A nanobody against a Reyranella sigma factor

The nanobody covered a largely hydrophobic patch of helix and an adjoining loop on its target, a sigma factor from Reyranella. All structures and outcomes here are a model's predictions, plausible but never checked by experiment.

Target: MTISSIALPAAPTPALCRQWYERHDISAAVGLARRHRQLVVDIAASYAANGRPCSDLIAEGQVGLMRAICRFDPDGGFCFEVCAALHVHAAIFDRVRGRAG

Starting nanobody: EVQLVESGGGLVQPGGSLRLSCAASGRTSSIYAMGWFRQAPGKGRELVASIIVESGATYYPDSVEGRFTISRDNAKRMVYLQMNSLRAEDTAVYYCAAILRGDDDLNFNYWGQGTQVTVSS

Numbering runs sequentially along each chain, not by an antibody scheme. The nanobody's framework lay against target G77, F78 and V82, while its CDR loops reached along target L86, H87, H89, A90 and F93. Each round changed the parent sequence, the best nanobody so far.

Round 1. V53S/E54V/S55G/D104P altered CDR2 and CDR3. V53 had no steady contact, E54 rested on target F93, S55 grazed target Y47 and H89, and D104 had a backbone hydrogen bond to target R71. Predicted affinity was far lower. The model could not place the variant confidently, leaving the cause unclear.

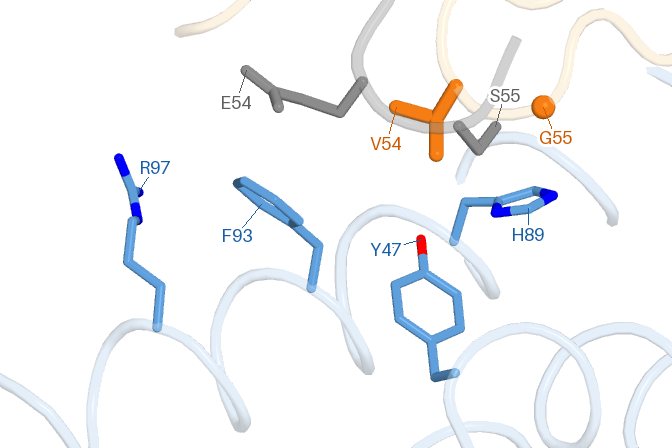
E54V/S55G near target Y47, H89, F93 and R97, with old side chains gray, new ones orange and target residues blue. Throughout, dashed lines are the polar contacts of just the one model drawn; a bond that most other predictions lack is treated as absent in the text.

Round 2. In I99W/G102D, the isoleucine had touched target L86, while the glycine had no lasting partner. The pair was predicted to diminish binding sharply. No reliable pose emerged; tryptophan may have been too bulky beside L86.

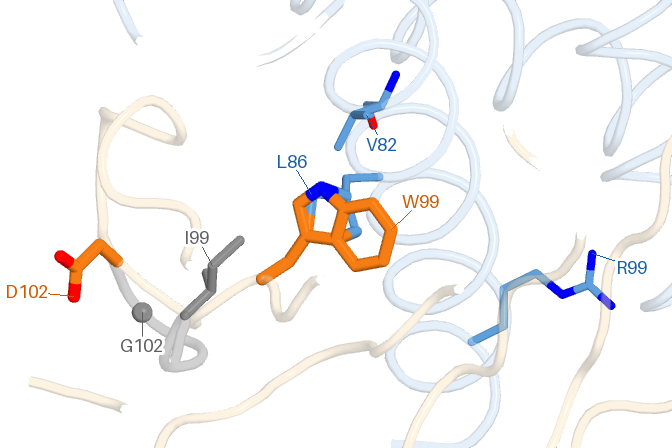
I99W/G102D with target V82, L86 and R99.

Round 3. I52H/E54S replaced an isoleucine lying against target L86 and H89, and the glutamate on target F93. This was expected to reduce affinity greatly. The pose was uncertain, but polar histidine plausibly suited the greasy L86 less well than isoleucine.

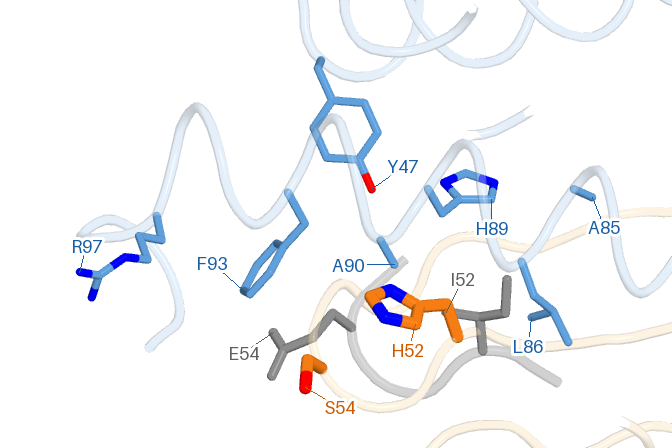
I52H/E54S with target L86, H89, F93 and R97.

Round 4. Y32I/S50G/A57M/I99V spanned all three CDRs. Y32 had leaned on target L86 and A90 and hydrogen-bonded to their backbone. S50 brushed target V82, A57 brushed target H89, and I99 touched L86. The variant was inferior by the score. It had no dependable pose, though losing the tyrosine ring was one possible cost.

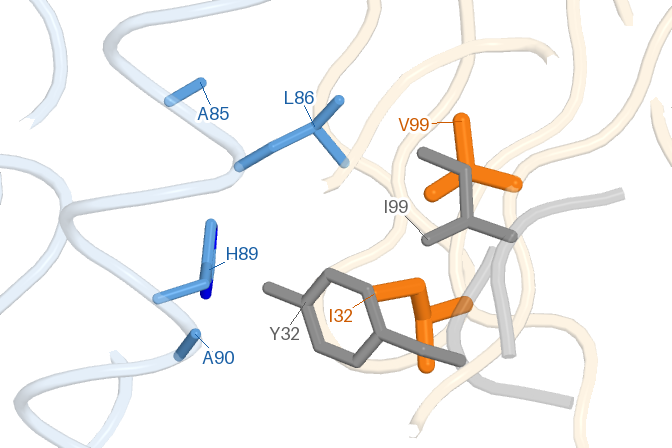
Y32I/I99V beside target L86, H89 and A90.

Round 5. S55R/L106A enlarged the serine at the edge of target Y47 and H89 and trimmed the CDR3 leucine resting on target H87. Predicted affinity fell steeply. Without a trustworthy pose, the effects of added bulk and lost packing could not be separated.

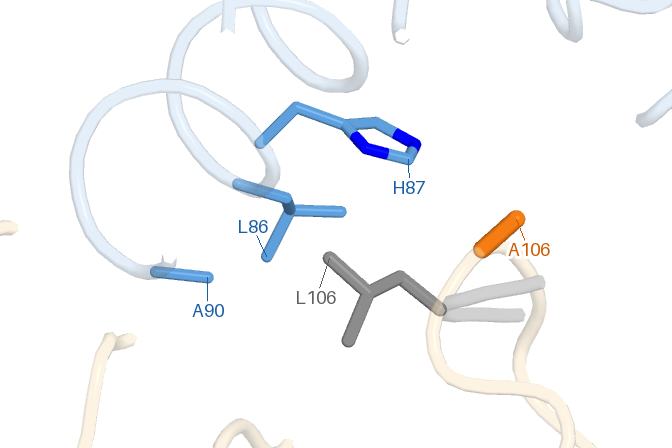
L106A, overlaid on the earlier design's pose, with target L86, H87 and A90.

Round 6. E54R/D104E/L106F/F108L changed residues that met target F93, R71, H87 and F78, respectively. The set was predicted to be very harmful. The binding mode was unresolved, although an arginine at 54 might have been repelled by nearby target R97.

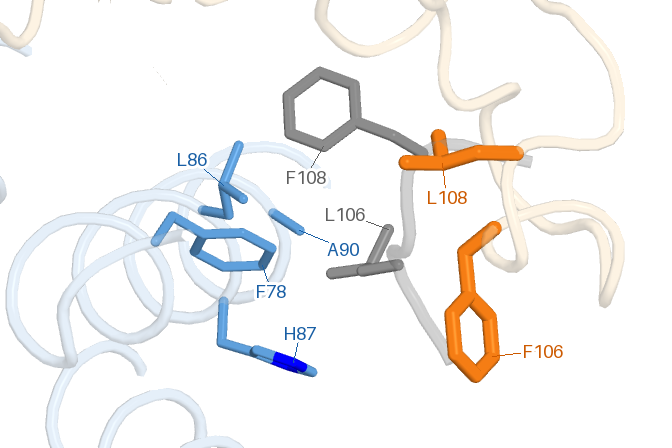
L106F/F108L, overlaid on the earlier design's pose, with target F78, L86 and H87.

Round 7. Y32L/I52V/D105S/L106M involved the tyrosine on target L86 and A90, the isoleucine on L86 and H89, an aspartate skimming target R71 and H87, and the leucine on H87. The result was far inferior by the score. No convincing pose was found; as in round 4, the ring at 32 may have been missed.

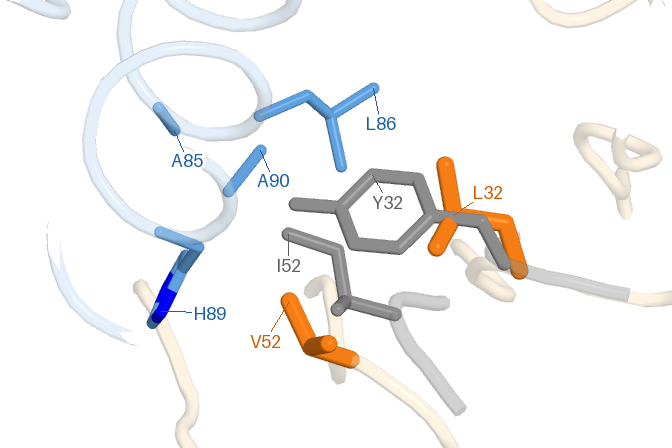
I52V/Y32L with target L86, H89 and A90.

Round 8. S55I/L106A put isoleucine in place of the serine near target Y47 and H89, and again shortened the leucine on target H87. This was expected to reduce affinity heavily, and the pose was unsettled. L106A, shared with round 5, was a suspect but was never tested alone.

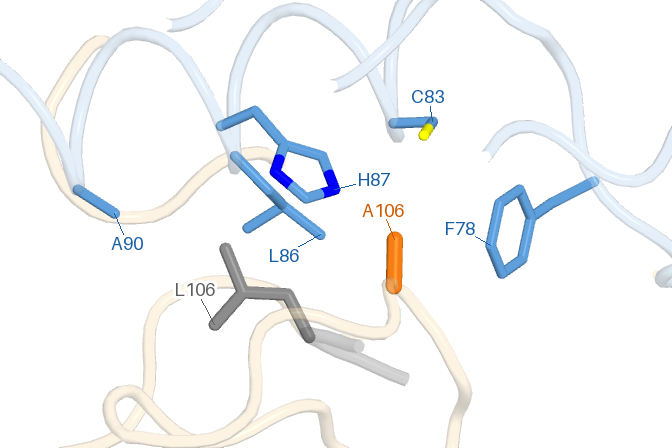
L106A with target F78, L86 and H87.

Round 9. E54V/S55G repeated part of round 1, removing the glutamate on target F93 and the serine bordering target Y47 and H89. Predicted affinity was much lower. The model again lacked a firm pose, so these CDR2 changes sufficed for a loss without V53S or D104P.

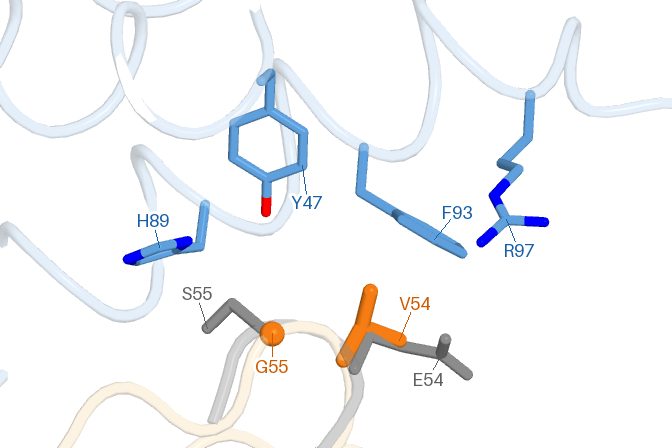
E54V/S55G, overlaid on the earlier design's pose, with target Y47, H89, F93 and R97.

Round 10. D105P/L106T replaced the aspartate that skimmed target R71 and H87 and the leucine that sat on H87. The pair was predicted to boost binding greatly and became the parent sequence. P105 nestled against target L86, H87 and A90, T106 reached target C83 and L86, and framework P61 met target C79. Nanobody Y32 and I99 stopped packing on L86, and D104 lost its hydrogen bond to R71. Proline probably stiffened CDR3 and offered a nonpolar surface where a charge had been, though the credit belongs to both changes.

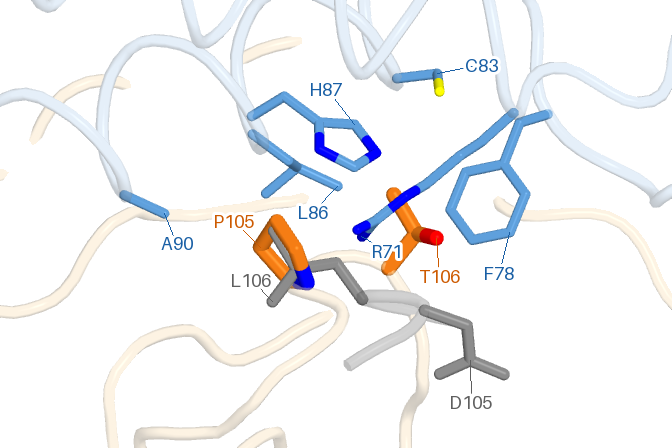
L106T/D105P with target C83, L86, H87 and A90.

Round 11. A33L/D104W enlarged two residues with only glancing contacts, A33 with target L86 and D104 with target R71 and H87. The changes were predicted to be strongly harmful. No credible pose remained. A light contact need not mean spare room, and the aspartate's charge may have mattered near R71.

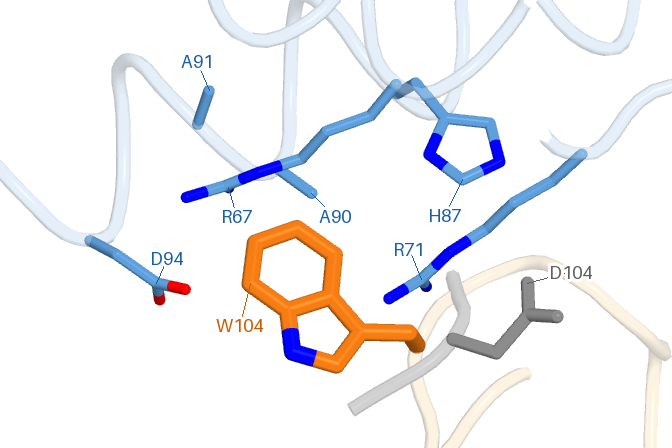
D104W with target R67, R71 and H87.

Round 12. S55G/L100R changed the serine grazing target Y47 and H89 and a leucine with no steady contact. The pair was predicted to be harmless but no real help, so the parent sequence stayed. Neither new residue engaged the target. This pointed to E54V as the likelier problem in round 9, albeit on a different parent.

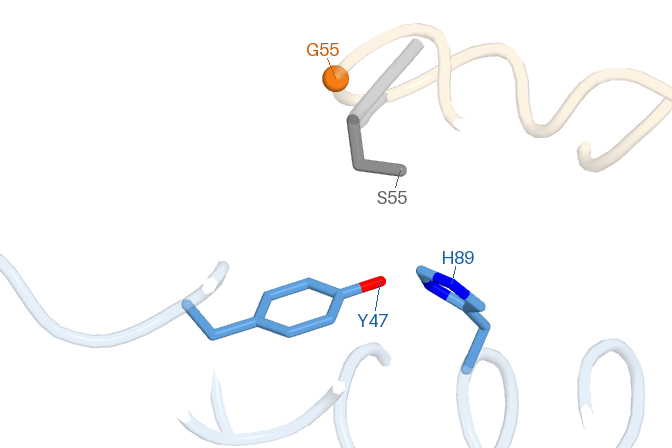
S55G beside target Y47 and H89.

Round 13. Y32H/E54L replaced the tyrosine hydrogen-bonded to the backbone of target L86 and A90, and the glutamate, which now touched target F93 and formed a salt bridge with target R97. Predicted affinity was far lower. H32 kept the bond to L86 and lay against target H89 and A90, while L54 met target Y47 and F93. Nanobody I99 regained L86 as P105 lost it. The new packing apparently could not make up for the missing salt bridge, though the histidine may also have hurt.

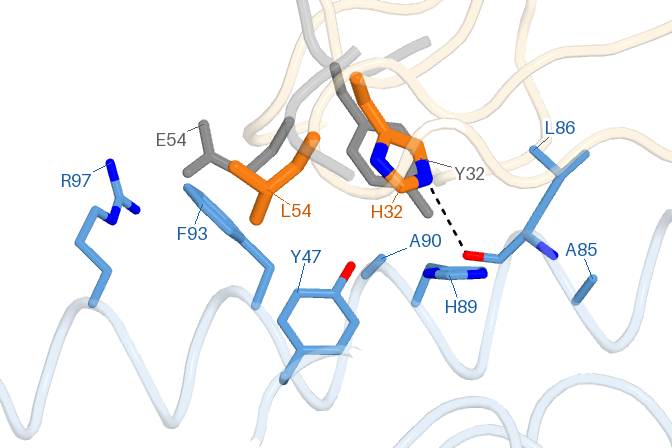
Y32H/E54L with target L86, H89, A90, F93 and R97.

Round 14. Y32F/V53W/I99V/L100R removed the hydroxyl from that same tyrosine and changed three residues with no steady hold on the target. The set was expected to enhance affinity, and it became the parent sequence. F32 gave up the hydrogen bonds but packed against target H89, A90 and F93, and nanobody F108 gained target L86. W53, V99 and R100 made no lasting contacts. A nonpolar ring among the target's rings was the most visible explanation, but indirect help from the other changes remained possible.

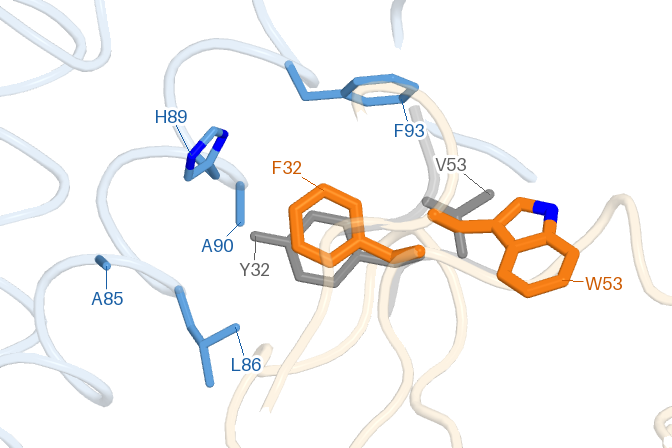
Y32F/V53W with target H89, A90 and F93.

Round 15. F32T/A33W/R101F/P105W changed the ring on target H89, A90 and F93, the alanine near target L86, an arginine lying on F93, and the proline on L86, H87 and A90. It was predicted to diminish binding severely. The model found no secure pose, perhaps because the ring at 32 was gone and the tryptophans crowded the helix.

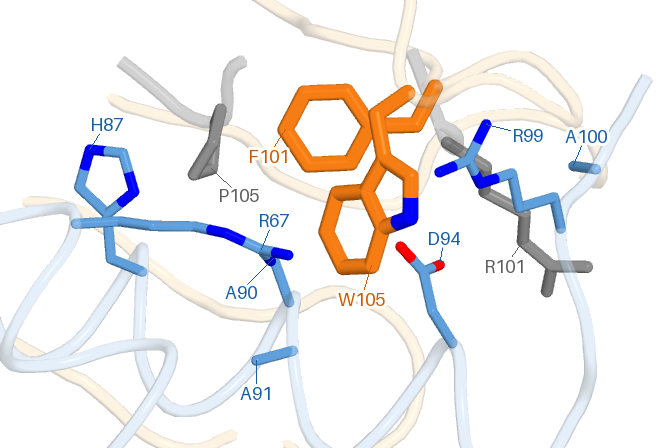
P105W/R101F, overlaid on the earlier design's pose, with target H87, A90 and D94.

Round 16. F32L/D104M/P105V/T106S altered the same ring and proline, along with D104, now salt-bridged to target R71, and T106, seated on target F78, C83 and L86. The variant was far inferior by the score. L32 touched target L86 and A90, M104 only brushed R71 and H87, and V105 made a backbone hydrogen bond to H87. S106 shifted to target R71 and F72, bonding to the R71 backbone. Nanobody E46 and P61 lost target G77 and C79, E54 lost its salt bridge, and nanobody R101 approached the like-charged target R97. The new hydrogen bonds seemed a poor trade for the lost packing and charge pairs.

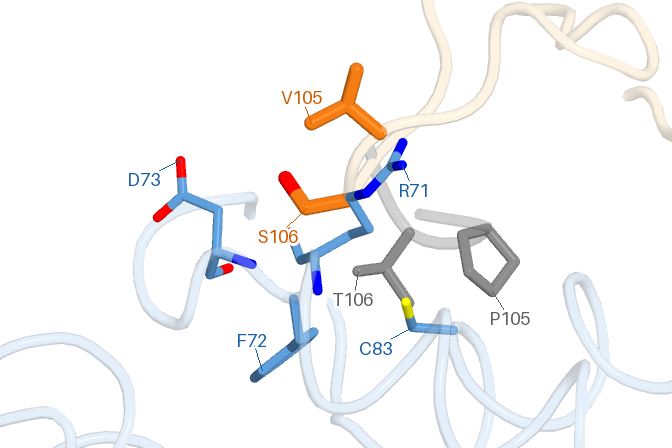
T106S/P105V, with the old binder overlaid on the new pose, near target R71, F72 and C83.

Round 17. A33V/D104T/P105L/T106R changed the alanine beside target L86, the aspartate paired with target R71, and the proline and threonine covering target F78, C83, L86, H87 and A90. Predicted affinity dropped drastically. No pose could be trusted, but a long, charged arginine seemed ill suited to threonine's nonpolar niche.

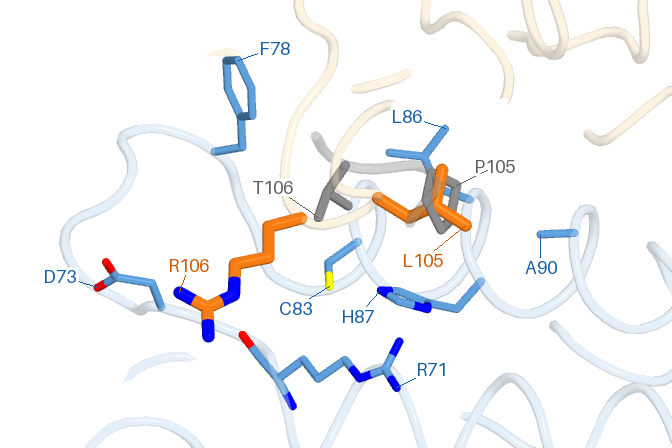
T106R/P105L with target R71, F78, C83 and L86.

The best design came from round 14, carrying D105P/L106T and Y32F/V53W/I99V/L100R. It was far superior to the start by the score, with a confidently modelled interface.

Final nanobody: EVQLVESGGGLVQPGGSLRLSCAASGRTSSIFAMGWFRQAPGKGRELVASIIWESGATYYPDSVEGRFTISRDNAKRMVYLQMNSLRAEDTAVYYCAAVRRGDDPTNFNYWGQGTQVTVSS

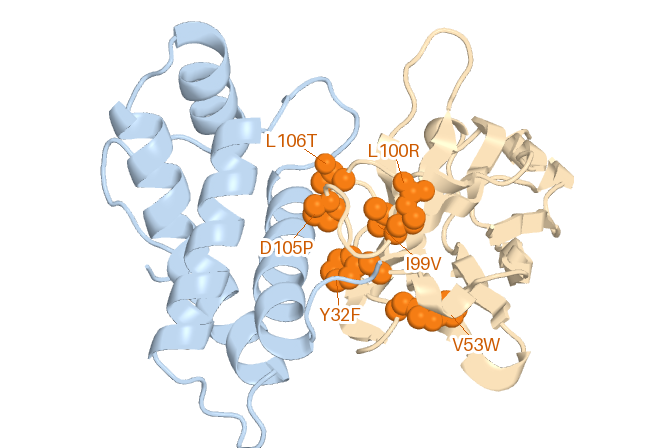
The final complex, with the target pale blue, the nanobody pale orange and side chains that differ from the start as orange spheres.

For this target, the predictions favor a close-fitting nonpolar center with acidic residues at its edges. The nanobody does best with phenylalanine at 32, against target H89, A90 and F93, and compact P105 and T106 around target L86. Its E54 and D104 pair with target R97 and R71, and every variant replacing either had much lower predicted affinity. Nanobody F37, L47 and F108 cover target F78, while I52 and Y59 meet target H89, so these are best kept hydrophobic or aromatic. Positions 53, 55 and 100 appear more tolerant. The predictions argue against losing either acid, putting aliphatic or polar residues at 32, or adding bulk at 33, 105 or 106, although each of these was tested only alongside other changes.